# Reading a minibinder's interface with DndE

A tryptophan, with its broad ring and a nitrogen that can donate a hydrogen bond, marks a mostly helical site on DndE, a DNA sulfur modification protein from Alienimonas californiensis. Every structure here is computed, and every verdict on binding is inferred from those models, never measured.

The target sequence: MSDSTSTEVSAPIVETVRLSRTARDQMLSLKRRTGIEGWNVLSRWALCVSLAEPTRPRDPGPAGDGGIEMTWRTFAGGDADLYAALIRQRCTADGLAADDATAVVQEFHRHLHRGVAYLVGERDLASVSQLVSKSLA

The starting 91-residue minibinder: MRVRLDERQLELLDLRAVEFIERKLAGILEELEEELEDDDDDDEEFEEKFEDAFDHLLAFDAVGGDKERRERFRRSFEELWEKYERRRRRR

This is the structural model for those sequences.
Amino acid sequence: MSDSTSTEVSAPIVETVRLSRTARDQMLSLKRRTGIEGWNVLSRWALCVSLAEPTRPRDPGPAGDGGIEMTWRTFAGGDADLYAALIRQRCTADGLAADDATAVVQEFHRHLHRGVAYLVGERDLASVSQLVSKSLA
Amino acid sequence: MRVRLDERQLELLDLRAVEFIERKLAGILEELEEELEDDDDDDEEFEEKFEDAFDHLLAFDAVGGDKERRERFRRSFEELWEKYERRRRRR
Repeated sequence: MSDSTSTEVSAPIVETVRLSRTARDQMLSLKRRTGIEGWNVLSRWALCVSLAEPTRPRDPGPAGDGGIEMTWRTFAGGDADLYAALIRQRCTADGLAADDATAVVQEFHRHLHRGVAYLVGERDLASVSQLVSKSLA
Repeated sequence: MRVRLDERQLELLDLRAVEFIERKLAGILEELEEELEDDDDDDEEFEEKFEDAFDHLLAFDAVGGDKERRERFRRSFEELWEKYERRRRRR
């Protein structure tokens, strides 16, 4: 029996997405430069930018206090399963098991924080068209 | 610790994600093209759809999508953005 009205979402890789205080400050700078209002939008962009980089990110350490927290659903918007799949695919590419919950969470945390740092380092990131051009660099 | 992946998670992990993302990008492109041809002056809706396109361009890059296909999408969206900006300045 199929449930055609199911809004059933697969279990998220984390219940709460956490960004460090340093990442929060970086994102505030990005919000000012780009006019993007959503923390979740910039976080998704950060994740994808980092996933496109072939090297594995370093461990940024725990998020600590004073940062940003959001639920997985808030982070992912309407694409919760997609973003979970993206990180799992990257884990497989790096020789980790896609079903290893601890590894997936650790890699998500690493990519998220490296991605924020990458975005903030893009000095001419001022408009949506520049963001589109950057995604192809 | 290993978790059990459900059917949808396994489907996306089998790399159908590239096809899924390509279909979304093509659909957004068509919607944006139609909105520019329509004299409807809803700039906020256009910009929100462009943001969605950017989300999916980044996702396409993250899964290692074909570079030539990504470049074609990027150029198409960039051209639409330029047309949009020109329309805005003339109003």

The binder has an N-terminal loop and three helices. Its second helix lies against that tryptophan, the target's W45, with the first and third helices covering neighbouring patches. Replacements are always in the binder, and each variant is built on and compared with the working design, the best so far.

## The central helix and its flanks

What does D55Q+A59Y+R74Y do? D55 forms a salt bridge with the target's R44 and a hydrogen bond to W45, A59 grazes the target's C48, L82 and L86, and R74 rests on its V132 and L136. Predicted binding is much weaker. Y59 hydrogen-bonds to the target's R44 and Y83, but Q55 merely leans on R44 and Y74 hardly reaches the target. The losses may outweigh the gains, though no single replacement can be blamed.

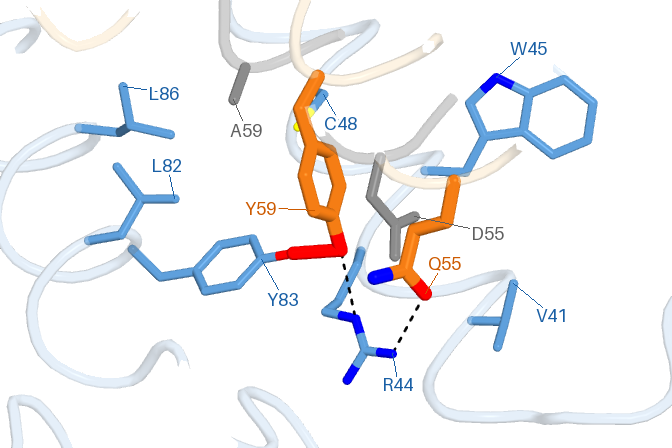
A59Y and D55Q near the target's R44, W45 and Y83, with old side chains gray, new ones orange and target residues blue. Only one of the repeated predictions is pictured each time, with dashes for its possible hydrogen bonds; the discussion ignores those that don't recur across predictions.

How about R8D+I21V+D55Q? Besides D55's bonds, this involves R8's salt bridge with the target's D81 and I21's contact with its L82. Predicted binding falls sharply, and the binder cannot be placed reliably. Charge reversal beside D81 could contribute, but there are no trustworthy contacts to check.

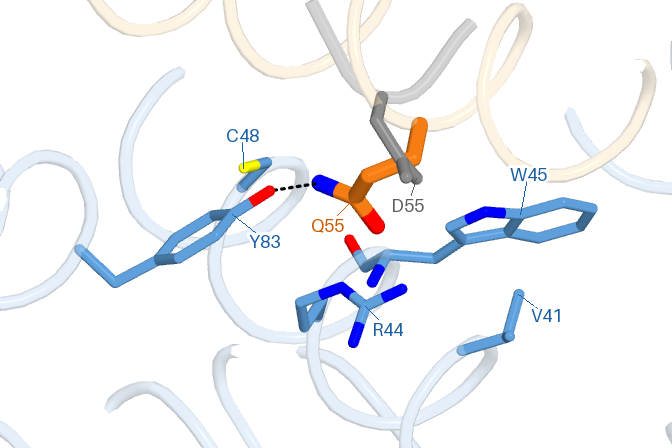
D55Q with the target's V41, R44 and W45.

Does R8Q, which neutralizes the partner of the target's D81, make a difference? Predicted binding is essentially unchanged. Q8 makes no lasting contact, and nearby contacts with the target's S10 and D99 fade, so the salt bridge seems dispensable.

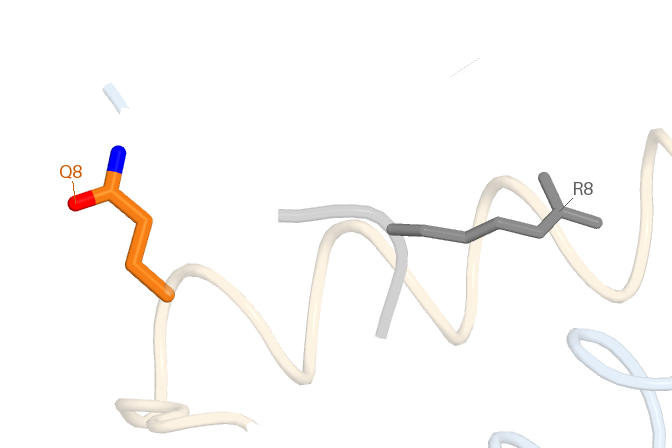
R8Q, with the old binder laid onto the new pose and no target residue near enough to draw.

What follows from L58P+R70P+R74Q? L58 sits against the target's W45 and C48, while both arginines touch its L136. Predicted binding is greatly reduced, with no dependable model of the complex. Proline lacks the backbone NH that a helix uses, so the second and third helices may be disrupted.

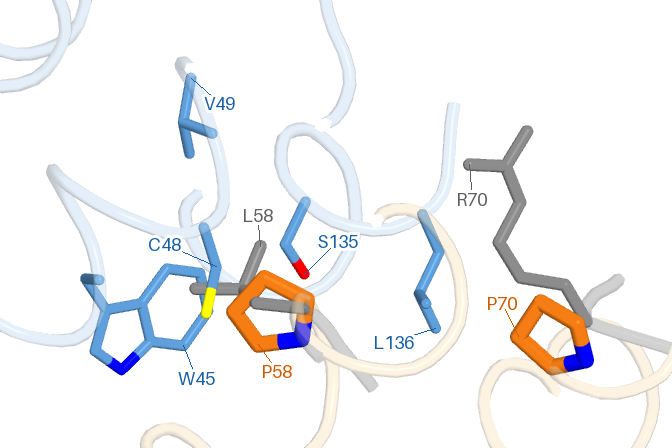
L58P and R70P with the target's W45, C48 and L136.

And D55S, at the aspartate bonded to the target's R44 and W45? Predicted binding is stronger, and this becomes the working design. S55 keeps the hydrogen bond to W45, the binder's E51 now meets that ring, and its D52 takes up the salt bridge with R44. A small hydroxyl plausibly lets the helix settle better while still satisfying the tryptophan.

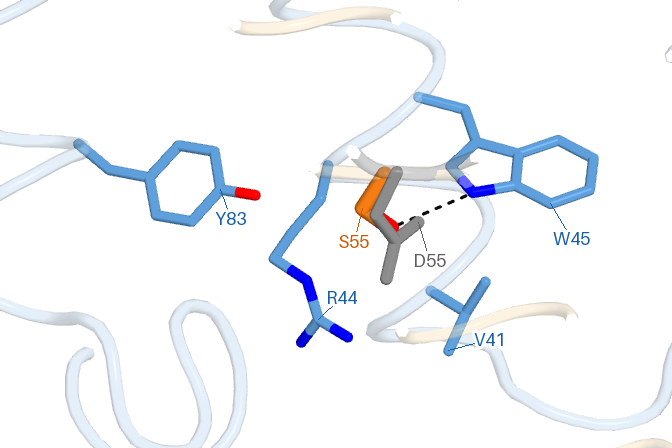
D55S beside the target's R44 and W45.

## The N-terminal loop and the surrounding helices

Where does L5K+D52M+A62M lead? L5 touches the target's R88, D52 pairs with its R44, and A62 nestles against its C48 and L51. The result is far weaker predicted binding. K5 and M52 hold no steady contact, M62 lies on the target's L51 and L86, and the binder shifts, losing its N-terminal links to the target's D99 and A101. Crowding at position 62 is one possible cause.

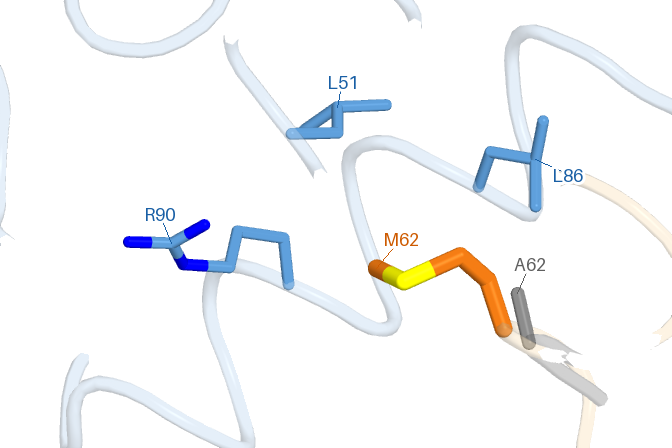
A62M near the target's L51 and L86, with the old binder laid onto the new pose.

What happens with L10P+I21F+W81L? L10 has no regular partner, I21 meets the target's L82, and W81 covers its V128 and S129. Predicted binding is heavily reduced. F21 reaches the target's L82 and L86, L81 retains only S129, and the binder moves, releasing the same N-terminal links. Proline may distort the first helix, or phenylalanine may be too bulky.

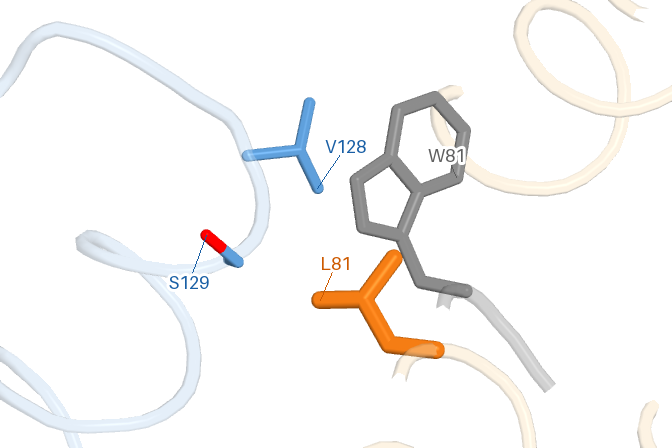
W81L with the target's V128 and S129.

Next, what of R2Y, where the arginine lies against the target's D99 and forms a salt bridge with it? Predicted binding stays about level. Y2 still leans on D99, suggesting that the charge pairing adds little.

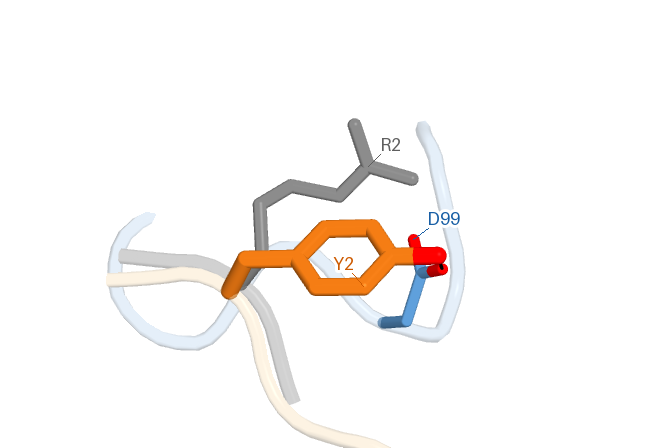
R2Y beside the target's D99.

How does W81L fare alone, at the ring covering the target's V128 and S129? There is no clear change in predicted binding, although L81 touches only S129. The earlier decline therefore probably involved L10P, I21F or the combination.

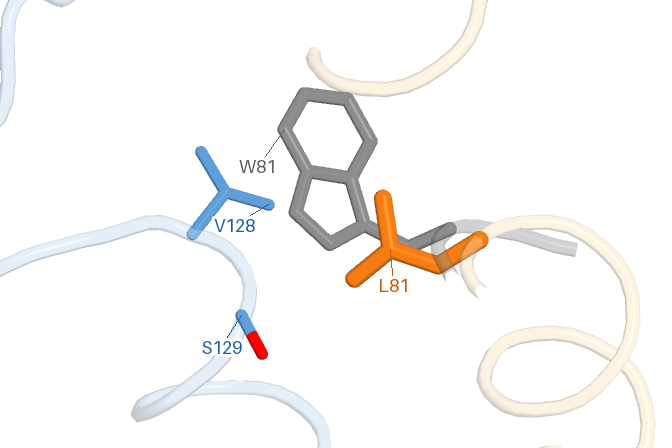
The single replacement W81L near the target's V128 and S129.

Does R16A matter, at a first-helix position without a steady target partner? Predicted binding is about the same. A16 has no partner either, as might be expected outside the interface.

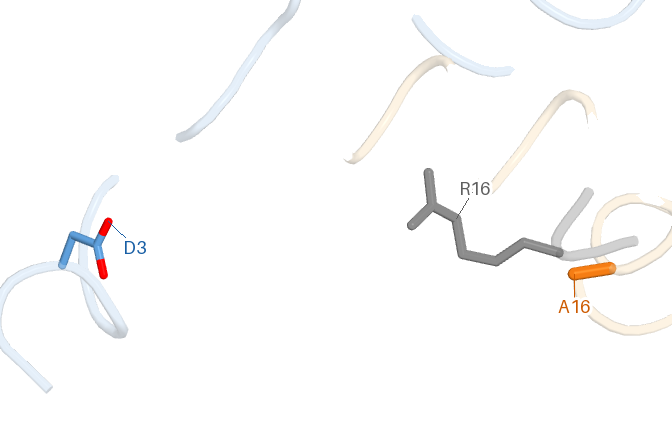
R16A with the target's D3.

What about R2D+Q9S+L58I? R2 pairs with the target's D99, Q9 has no consistent contact, and L58 lies among the target's W45, C48 and L136. Here predicted binding is much reduced. D2 leaves D99, S9 only skims the target, and I58 exchanges L136 for V49. The N-terminal backbone hydrogen bonds also vanish. Repulsion between the aspartates could be responsible, as could isoleucine's different branching.

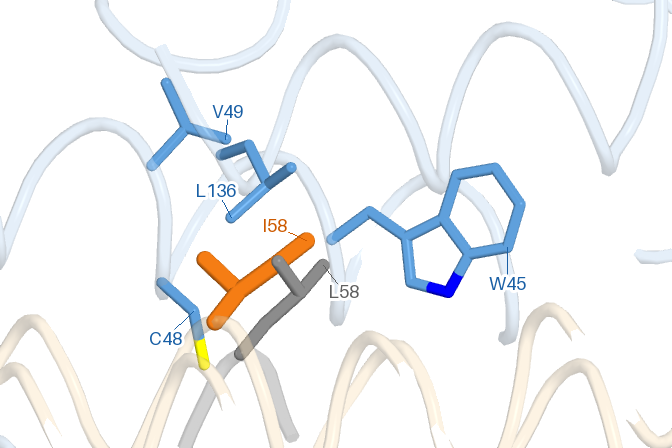
L58I among the target's W45, C48, V49 and L136.

What does an extra carbon do in V63I, against the target's L86 and Q89? It leaves predicted binding effectively unchanged. I63 has the same partners, so either branched side chain appears to fit.

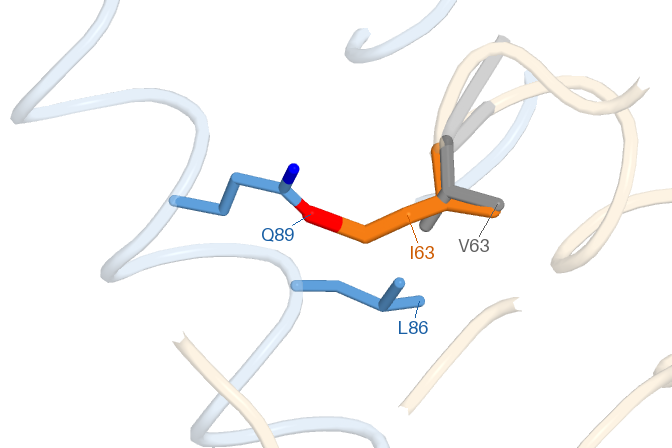
V63I beside the target's L86 and Q89.

## The target's C-terminal end and the Q89 patch

How does L5Y+R70S+R74M compare? L5 contacts the target's R88, R70 brushes its S135 and A137, and R74 hydrogen-bonds to the backbone of its V132. Predicted binding is weaker. Y5 and S70 find no stable partner, while M74 rests on V132 and L136 without that bond. The binder shifts and its N-terminal backbone bonds break, so the cause could lie at either end.

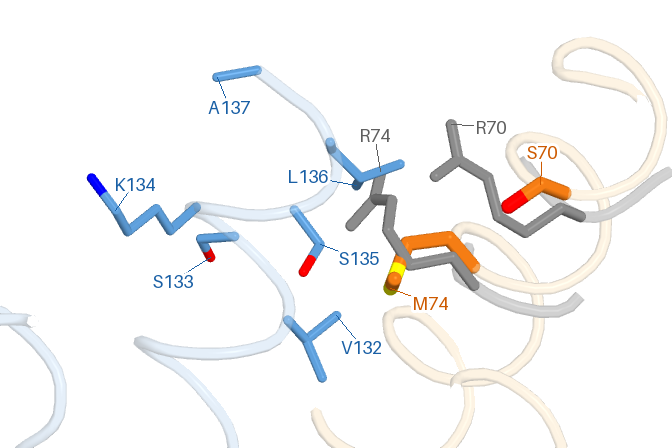
R74M and R70S near the target's V132, S135, L136 and A137.

What comes of A17I+G27E+D61R? A17 grazes the target's L82, G27 has no steady contact, and D61 only just reaches the target's A52, L136 and A137. Predicted binding is improved, and all three replacements enter the working design. I17 meets the target's A85, while R61 lies along A52, L136 and A137 and hydrogen-bonds to the backbone of the last two. E27 makes no lasting contact but may steady its helix better than glycine. The credit cannot be divided.

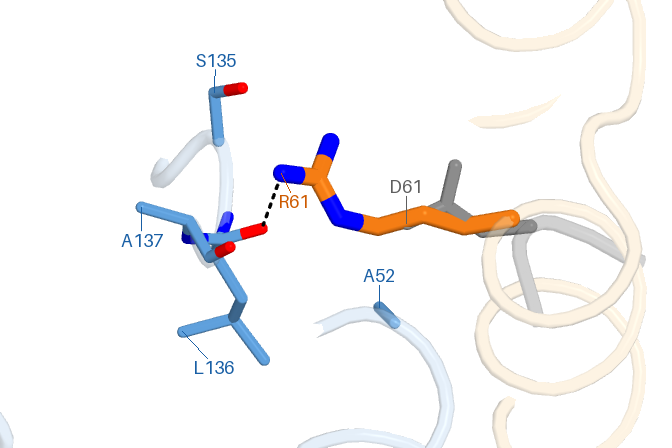
D61R with the target's A52, L136 and A137.

What is the effect of F54Y+R61K+E78D? F54 lies between the target's W45 and V132, R61 holds the target's C-terminal backbone, and E78 touches V132. Predicted binding is roughly unchanged, and the working design stays. Y54 meets W45 and V128, K61 only brushes A52, and D78 loses contact. The contacts do not explain this tolerance, which cautions against calling R61's bonds essential.

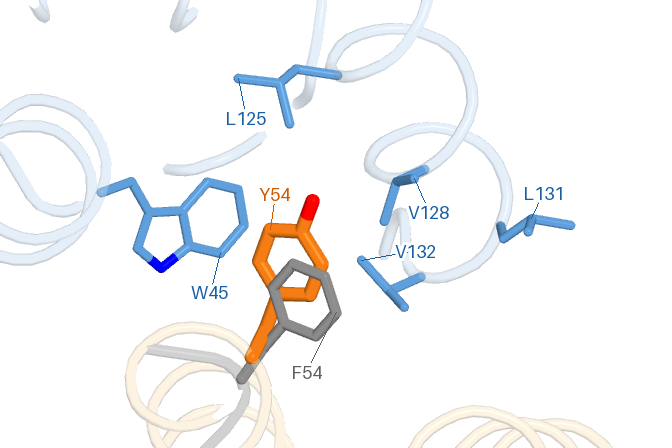
F54Y among the target's W45, V128 and V132.

And what of D14R, where the aspartate scarcely touches the target's Q89? Predicted binding is stronger, so the replacement is kept. R14 and the binder's I17 now both rest on Q89. On the second helix, L57 gains the target's A137 and L58 trades C48 for V49, while D52's salt bridge with R44 disappears. Arginine's reach probably helps, though the wider adjustment may contribute.

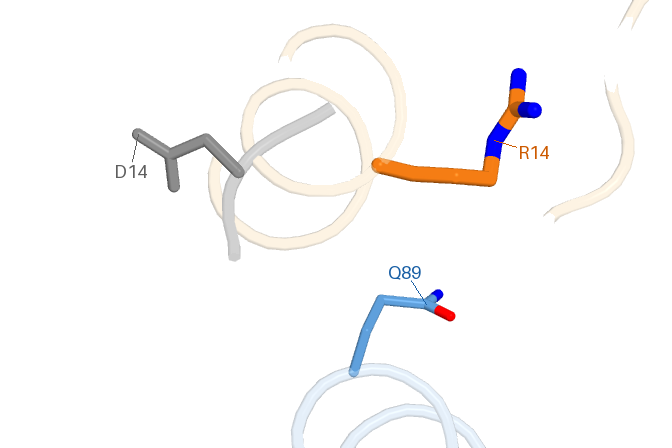
D14R beside the target's Q89, with the old binder laid onto the new pose.

## The whole interface

The best design carries D14R+A17I+G27E+D55S+D61R. Its predicted binding is far stronger than that of the start, and its interface is confidently modelled.

Its sequence: MRVRLDERQLELLRLRIVEFIERKLAEILEELEEELEDDDDDDEEFEEKFEDAFSHLLAFRAVGGDKERRERFRRSFEELWEKYERRRRRR

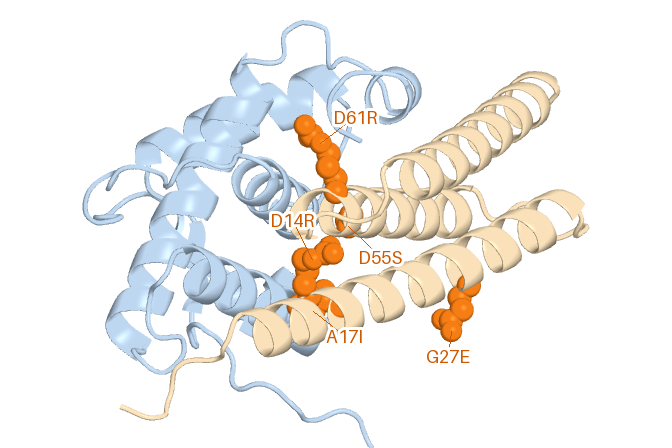
The final complex, with the target pale blue, the binder pale orange and side chains that differ from the start as orange spheres.

So what does this target want? The predictions favor a central helix with nonpolar F54 and L58 against the target's W45, and a small hydrogen-bonding S55 beside it. The binder's F50, A62 and V63 extend this surface over the target's V128, C48 and L86. On the first helix, a long R14 and a hydrophobic I17 suit the target's Q89 and A85, while F20 and I21 cover its L82. The binder's R61 and R74 offer hydrogen bonds to the target's C-terminal backbone, though neither was tested alone.

Salt bridges from binder positions 2, 8 and 55 appear optional, as does the large ring at 81. The N-terminal backbone bonds disappear in several weaker variants, yet are not among the final contacts either. The predictions argue against prolines within helices, glutamine at 55, bulk at 59 or 62, and aspartates facing the target's D81 or D99, although each of these was seen only alongside other replacements.